Mutating a minibinder against a Synergistales DUF111 family protein

The target is a DUF111 family protein from Synergistales, possibly a single domain of it, and the binder is a 64-residue miniprotein.

Target sequence: MLLVVNADNITGEGLPYLIEGLMKRGASSVHAIPAITKKGRSEFVFFIDAPRSCLDDLGAFLALEIDTLGMRVLEPEHFPFTPVKHTSVKVCPEGKEHEPAEIRVKTLAGSKEDLVSCKAEYDDLEAALKRLSPDNAISFKSLKAAAELACMSGEPVAVCGLIFSPQRRSSS

Starting binder: GIRYMLYAILEGPGEYALVLRAEYEDKDGNPQVRHYMQMIDDNTTEKEIERFARESLEDVRKRQ

Modelled complex:
Amino acid sequence: MLLVVNADNITGEGLPYLIEGLMKRGASSVHAIPAITKKGRSEFVFFIDAPRSCLDDLGAFLALEIDTLGMRVLEPEHFPFTPVKHTSVKVCPEGKEHEPAEIRVKTLAGSKEDLVSCKAEYDDLEAALKRLSPDNAISFKSLKAAAELACMSGEPVAVCGLIFSPQRRSSS
Amino acid sequence: GIRYMLYAILEGPGEYALVLRAEYEDKDGNPQVRHYMQMIDDNTTEKEIERFARESLEDVRKRQ
């Protein structure tokens, strides 16, 4: 849900308070956009992304703080420019490859299918760490970095006695 | 022999992934690529980096 609010009685000094108040009430993002109205008067236009369940709380806060009679409530269609895909990286102690931990990795490919970014799923990293940690001294940061490197390179990564094996890719 | 490259990836403020990428032929003569990785920071010494590189290359030699 997108909320659009015109506010012509707000100073720049008041913006941190308003943005923080909106974020506390469930907004996922807030943008305050300086604008000029028809008579050359300055104002701010607020773009507020939030779940519809937060509408009443956000509306009450805005009515109190911005002296406005209402706001536009929009349900925009989101069109992503690049589809996110998933692959997996298998992790096990070297020489013990028959019960690997599996870490899903979000991938973003460029125009020629070259990977631009790899982001390991936090929940899979956390689960893998708990499973591997008793026998292997690996930090969360090392686990994440190794999984993302294995995904990005398409090649095995060795760290802390563990082997990170990416899903097979076409030859490159 | 062993063809390798040693480099670092910025992971955050003062935090890096130190990587050794090795290209080698395994015991069957097949080409292989293997990465070794260690997280380092601004306090990591030159001696620690040299140790990482040496130990990584020693492990590659065992796989030839």

The site includes a helical stretch of the target from Lys141 to Ser153, a loop carrying Glu155 and Pro156, and a strand from Val157 to Val159, with Glu94 on a separate loop. The binder's third strand pairs with the target through backbone hydrogen bonds to Pro156 and Ala158. All structures and binding outcomes here are computed, and none has been checked by experiment.

1. Once Met37→Val is made, the predicted interaction with the target is severely undermined. The binder's Met37, on its third strand, lies against target Ser142, Ala145, Ala146 and Val159, while its backbone bonds to Ala158. With valine, no reliable binding arrangement emerges. A short, branched side chain probably cannot fill the space that methionine reaches between the target's helix and strand.

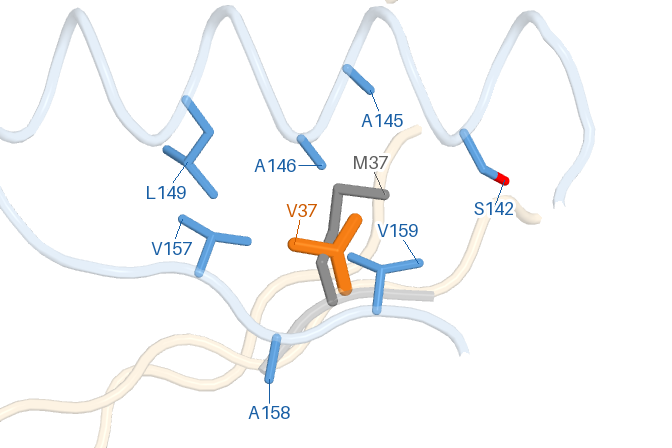
Met37→Val near target Ser142, Ala145, Ala146 and Val159, with the old side chain in gray, the new one in orange and target residues in blue. These views use one predicted model apiece and draw its polar contacts as dashes; the discussion ignores those that don't recur across predictions.

2. Swapping in Tyr36→His leaves an about equally good binder, by prediction. Tyr36, also on the third strand, rests on target Ala158, which histidine only grazes. That side-chain contact seems to contribute little, and the best design so far keeps tyrosine.

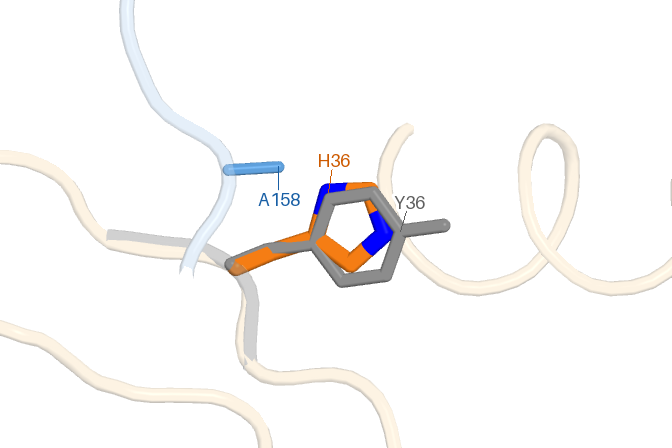
Tyr36→His beside target Ala158.

3. When Arg34→Gly goes into the binder, predicted affinity falls sharply. This third-strand arginine forms a salt bridge with target Glu94. Glycine only brushes Pro156, and the binder's Asp59 now sits near the like-charged Glu94. The cost could come from these changes or from glycine's flexibility, which tends to destabilize a strand.

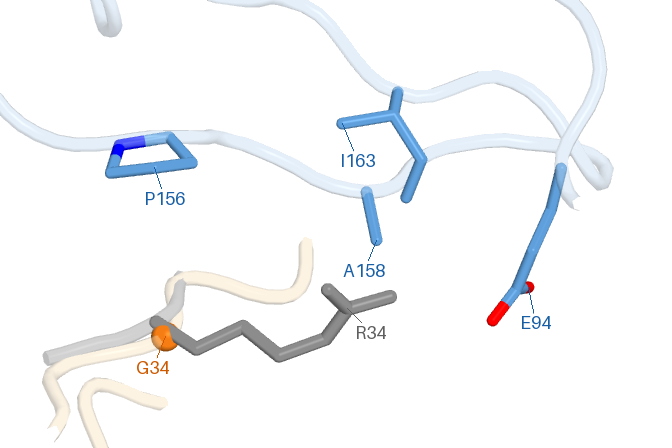
Arg34→Gly with target Glu94, Pro156, Ala158 and Ile163.

4. With Arg21→Trp, the binder is predicted to bind far more weakly than the best design so far. Arg21, on the second strand, makes a salt bridge with target Glu155, and the tryptophan variant has no dependable placement on the target. The mutation removes a complementary charge and adds a rigid, bulky ring, and either could be responsible.

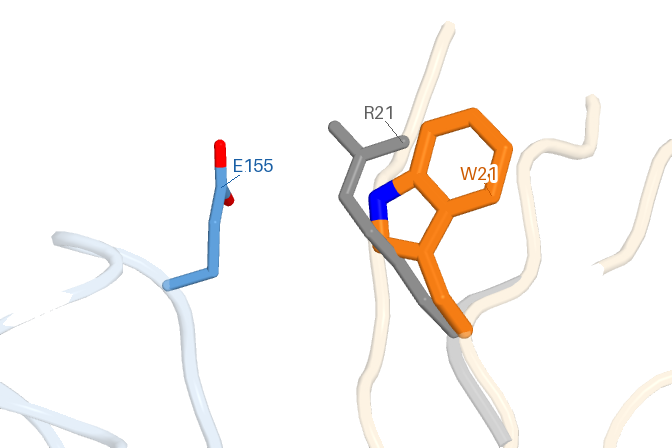
Arg21→Trp beside target Glu155.

5. Judged against the best design so far, Tyr7→Trp confers diminished predicted binding. Tyr7, on the binder's first strand, has only a glancing contact with target Leu149, and tryptophan makes no consistent contact at all. So small a change hardly explains the result, though the larger ring may fit poorly within the binder.

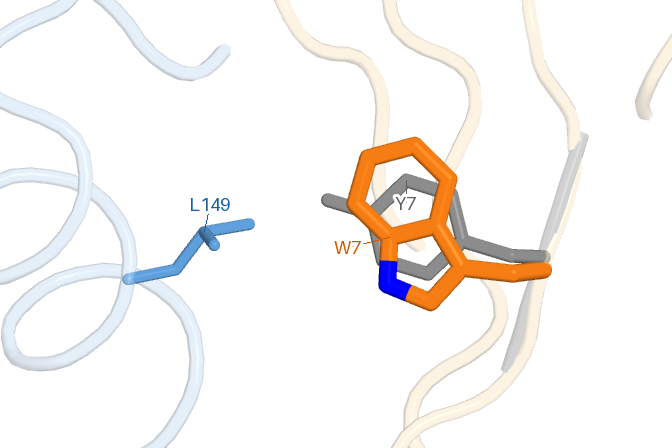
Tyr7→Trp near target Leu149.

6. In a word, the prediction for His35→Tyr is neutral. His35, on the third strand, lies against target Glu155, Pro156 and Val157. Tyrosine keeps the backbone bonds to Pro156 and Ala158 but trades side-chain contact with Pro156 for Leu149 and Ser153. Elsewhere, the binder's Met37 gains contact with Leu149, its Arg21 loses the salt bridge to Glu155, and its Asp59 approaches Glu94. Gains and losses may cancel, and histidine stays.

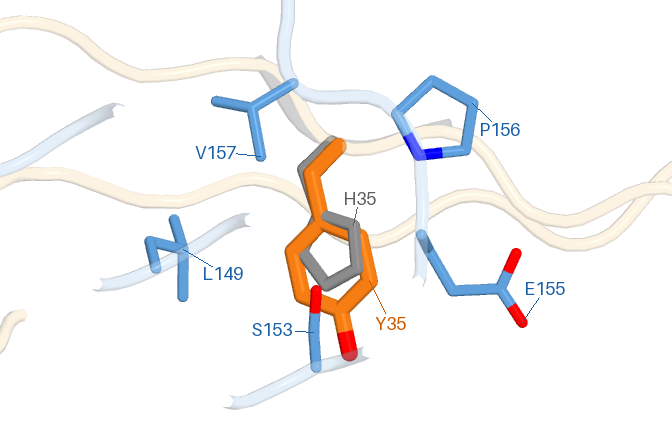
His35→Tyr among target Leu149, Ser153, Glu155, Pro156 and Val157.

7. Once Glu11→Arg is made, the modelled interaction is strengthened. Glu11, on the first strand, places a negative charge near target Glu148. Arginine turns that repulsion into a salt bridge and lies along Ala145, while the binder's Met37 gains contact with Leu149. These gains apparently outweigh having a positive charge near target Lys144. This variant becomes the best design so far.

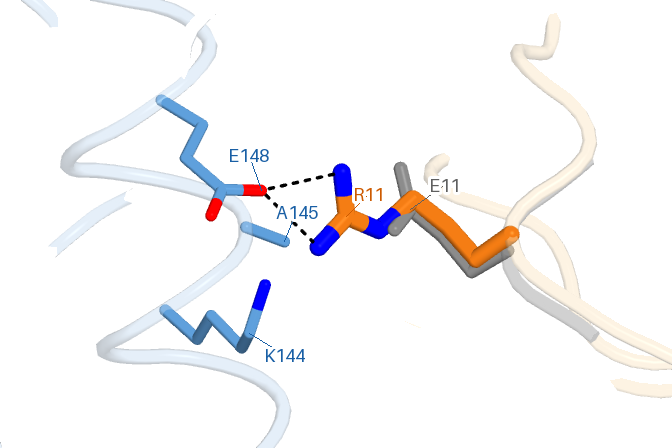
Glu11→Arg facing target Lys144, Ala145 and Glu148.

8. Swapping in Arg11→Lys gives what is predicted to be a weaker binder. Lysine keeps both the salt bridge to target Glu148 and the contact with Ala145, and it avoids the close approach to Lys144, so the contacts do not explain the decline. Arginine's longer reach and broad guanidinium group may suit this helix surface better.

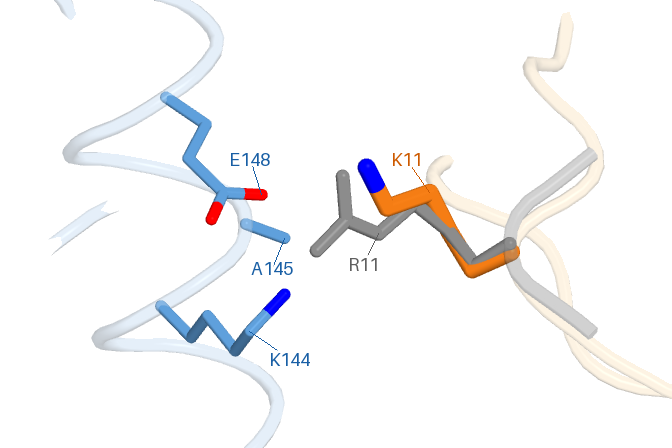
Arg11→Lys facing target Lys144, Ala145 and Glu148.

9. With Met39→Glu in the binder, computed affinity drops steeply. Met39, on the third strand, sits against target Ser142. Glutamate touches Lys141 and Ser142 and hydrogen-bonds to Ser139 and Ser142. Further along the strand, His35 gains contact with Leu149 and switches a hydrogen bond from Glu155 to the Pro156 backbone, while Met37 loses Leu149. The new polar contacts may not repay the cost of partly burying a charge and shifting the neighbouring packing.

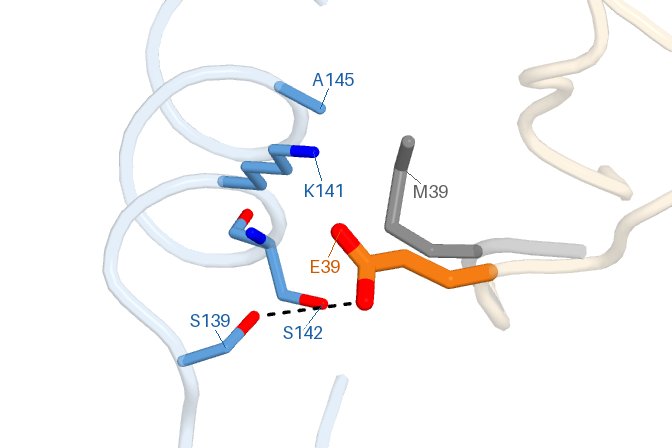
Met39→Glu with target Ser139, Lys141, Ser142 and Ala145.

10. The Arg11→Ile variant is expected to bind more weakly than the best design so far. Isoleucine cannot form a salt bridge with target Glu148 and scarcely reaches Ala145. A short hydrophobic side chain appears to supply neither the charge nor the length that this position rewards.

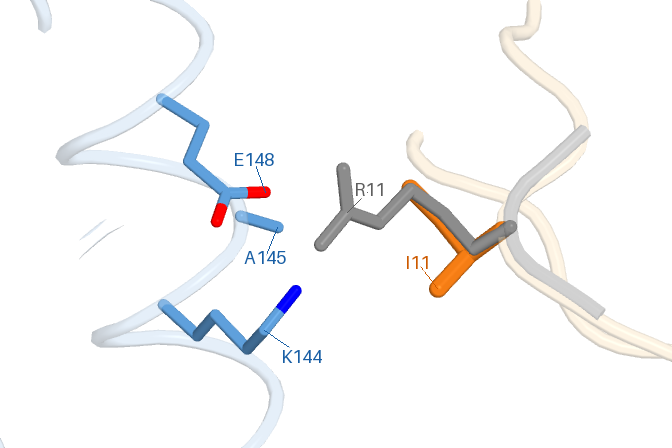
Arg11→Ile facing target Lys144, Ala145 and Glu148.

11. Against the best design so far, His35→Asn confers improved predicted binding. Like histidine in this design, asparagine hydrogen-bonds to target Glu155, touches Val157 and maintains the backbone pairing with Pro156 and Ala158. It gives up the ring's packing against Glu155 and Pro156 but adds a hydrogen bond to the Pro156 backbone. A compact, neutral amide seems well matched to this loop's hydrogen-bond acceptors. Asn35 is carried forward with Arg11.

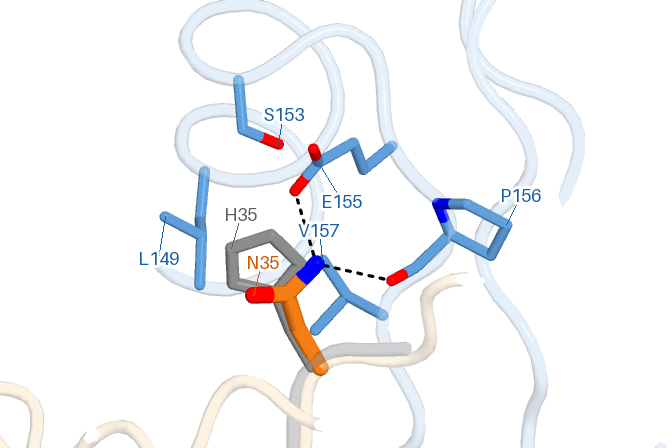
His35→Asn among target Leu149, Ser153, Glu155, Pro156 and Val157.

12. Summed up in a word, the prediction for Arg11→Asp is worse. Aspartate has no lasting contact with the target, so the Glu148 salt bridge and the packing against Ala145 disappear. The binder's Glu15 also stops resting against target Lys141. As with the original glutamate, an acid is probably a poor partner for the surface around Glu148.

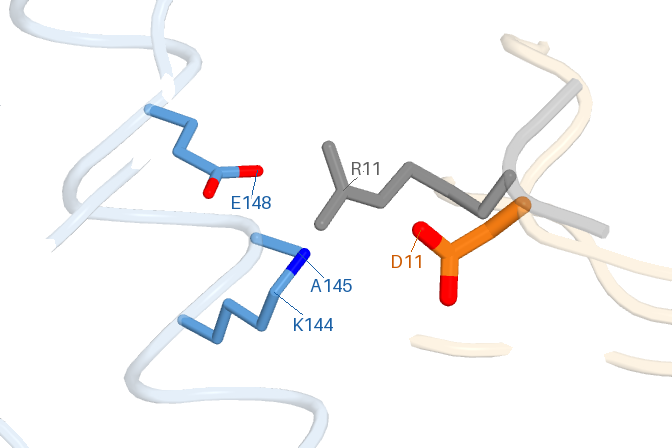
Arg11→Asp facing target Lys144, Ala145 and Glu148.

13. Once Met39→His is made, the predicted interaction is undermined. Histidine lies against target Lys141 instead of Ser142. Taken with the glutamate result, this suggests that a flexible, nonpolar chain fits here better than a polar group does.

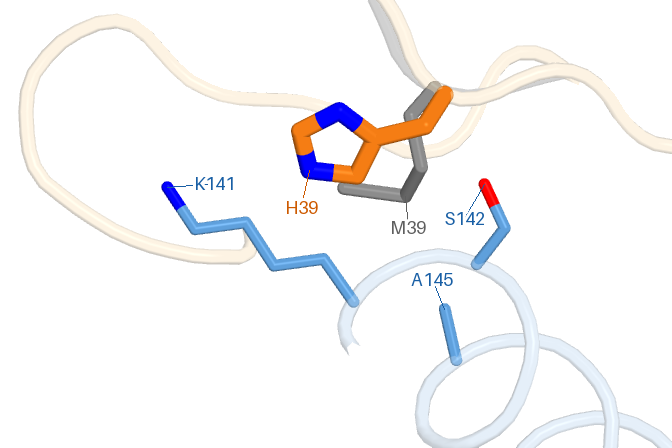
Met39→His with target Lys141, Ser142 and Ala145.

14. Swapping in Val33→Met leaves the binder weaker in the prediction. Both side chains sit against target Glu155 from the third strand, so the contacts offer no explanation. Valine's branched shape favors strand structure and may hold this segment more steadily.

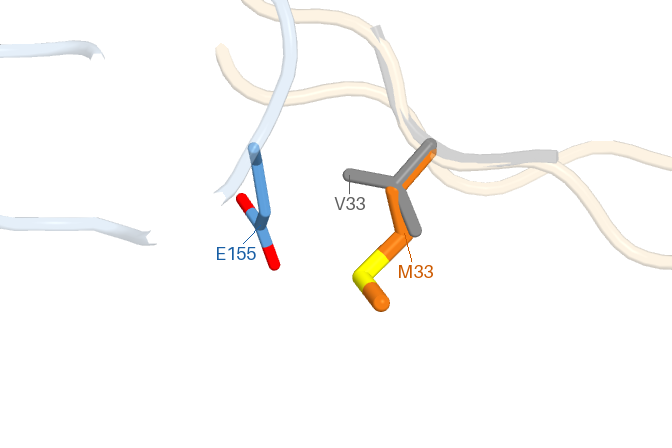
Val33→Met beside target Glu155.

15. When Arg63→Val goes into the binder, predicted affinity holds. Arg63, on the binder's helix near the end of the chain, forms a salt bridge with target Glu94, which valine hardly reaches. This bridge seems dispensable, perhaps because Arg34 also pairs with Glu94. The best design so far retains arginine.

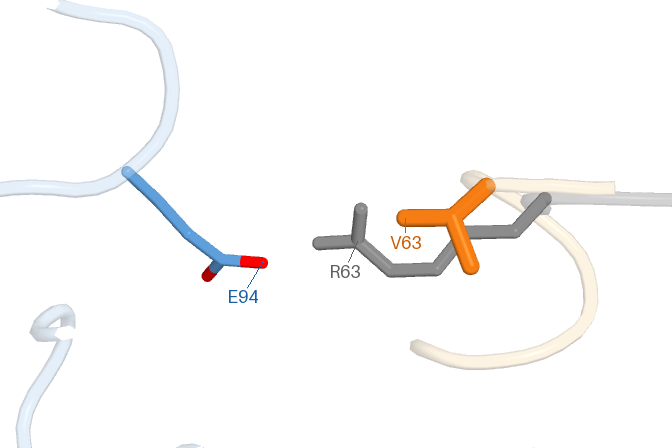
Arg63→Val near target Glu94.

16. The Arg34→Gln variant is predicted to bind about as strongly as the best design so far. Glutamine gives up the salt bridge to target Glu94, but it lies against Pro156 and hydrogen-bonds to that residue's backbone. This suggests that glycine's large penalty in trial 3 reflects the absence of a side chain more than the absence of a charge. Arg34 stays.

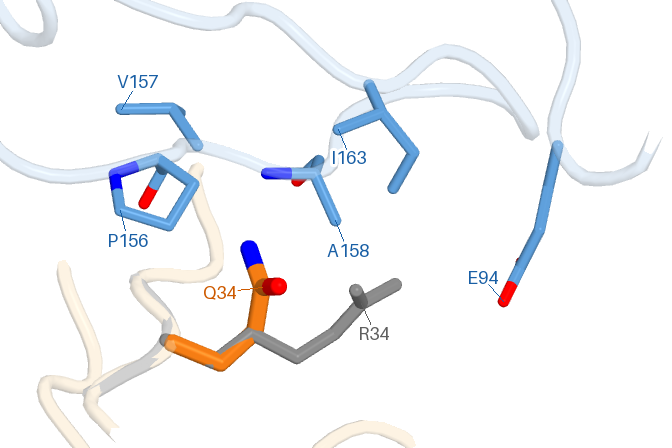
Arg34→Gln with target Glu94, Pro156, Val157, Ala158 and Ile163.

17. Compared with the best design so far, Asn35→Asp confers greatly diminished predicted binding. The backbone pairing and the contact with target Val157 survive, but the side chain now hydrogen-bonds to Ser153 instead of Glu155 and the Pro156 backbone. The binder's Arg21 also loses its salt bridge to Glu155. Tyrosine at position 35 loses that bridge without a net penalty, so the likelier cause is replacing a hydrogen-bond donor with a negative charge beside Glu155.

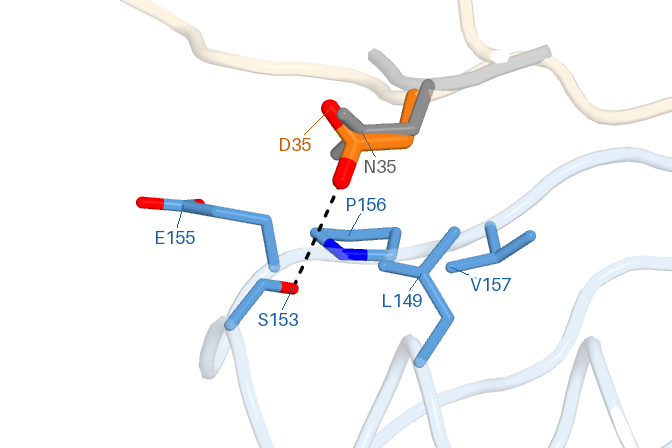
Asn35→Asp among target Leu149, Ser153, Glu155, Pro156 and Val157.

18. In a word, Met39→Arg is predicted to be worse. Arginine touches target Lys141 and Ser142 and hydrogen-bonds to Ser142, but it brings a positive charge close to the lysine, and the binder's Glu15 no longer rests against Lys141. Repulsion may contribute, although glutamate and histidine also fall short, which points to a broader preference for nonpolar packing here.

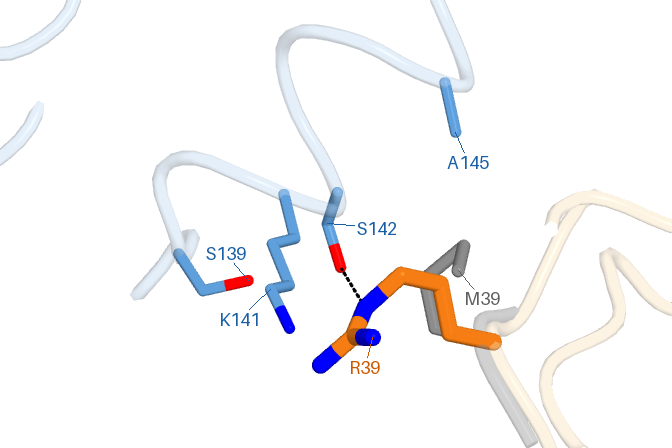
Met39→Arg with target Ser139, Lys141, Ser142 and Ala145.

The best design overall carries Glu11→Arg + His35→Asn. It is predicted to bind far better than the starting design, and its interface is modelled with confidence.

Final binder: GIRYMLYAILRGPGEYALVLRAEYEDKDGNPQVRNYMQMIDDNTTEKEIERFARESLEDVRKRQ

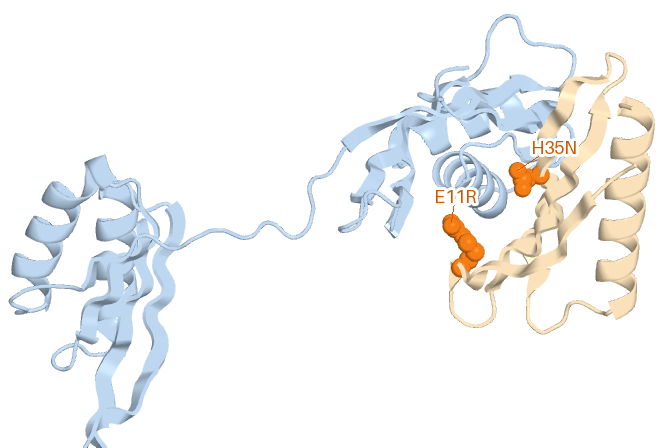
The final complex, with the target in pale blue, the binder in pale orange and the side chains changed by Glu11→Arg + His35→Asn as orange spheres.

For this target, the predictions favor a binder strand that pairs with the backbone of Pro156 and Ala158 through binder positions 35 and 37. Position 35 does best with asparagine, a neutral donor to target Glu155 and Pro156. Histidine and tyrosine are workable there, while aspartate is strongly disfavored. Position 37 favors methionine, long enough to reach target Ser142, Ala145, Ala146 and Leu149, over valine. Position 39 also favors methionine, against target Ser142, over any of the charged or polar replacements tried.

Around that strand, the predictions favor arginine at binder position 11, opposite target Glu148, over acids, isoleucine and even lysine. They support keeping Arg21 near target Glu155, along with Tyr7 and Val33, and avoiding tryptophan at 7 or 21 and methionine at 33. Position 34 accepts arginine or glutamine but not glycine. The binder's Tyr36 and Arg63 each tolerate the replacement tried, and either salt bridge to target Glu94 can be given up on its own. Binder Glu15, paired with target Lys141, and binder Val19, against target Leu149, complete the modelled interface, but their importance remains untested.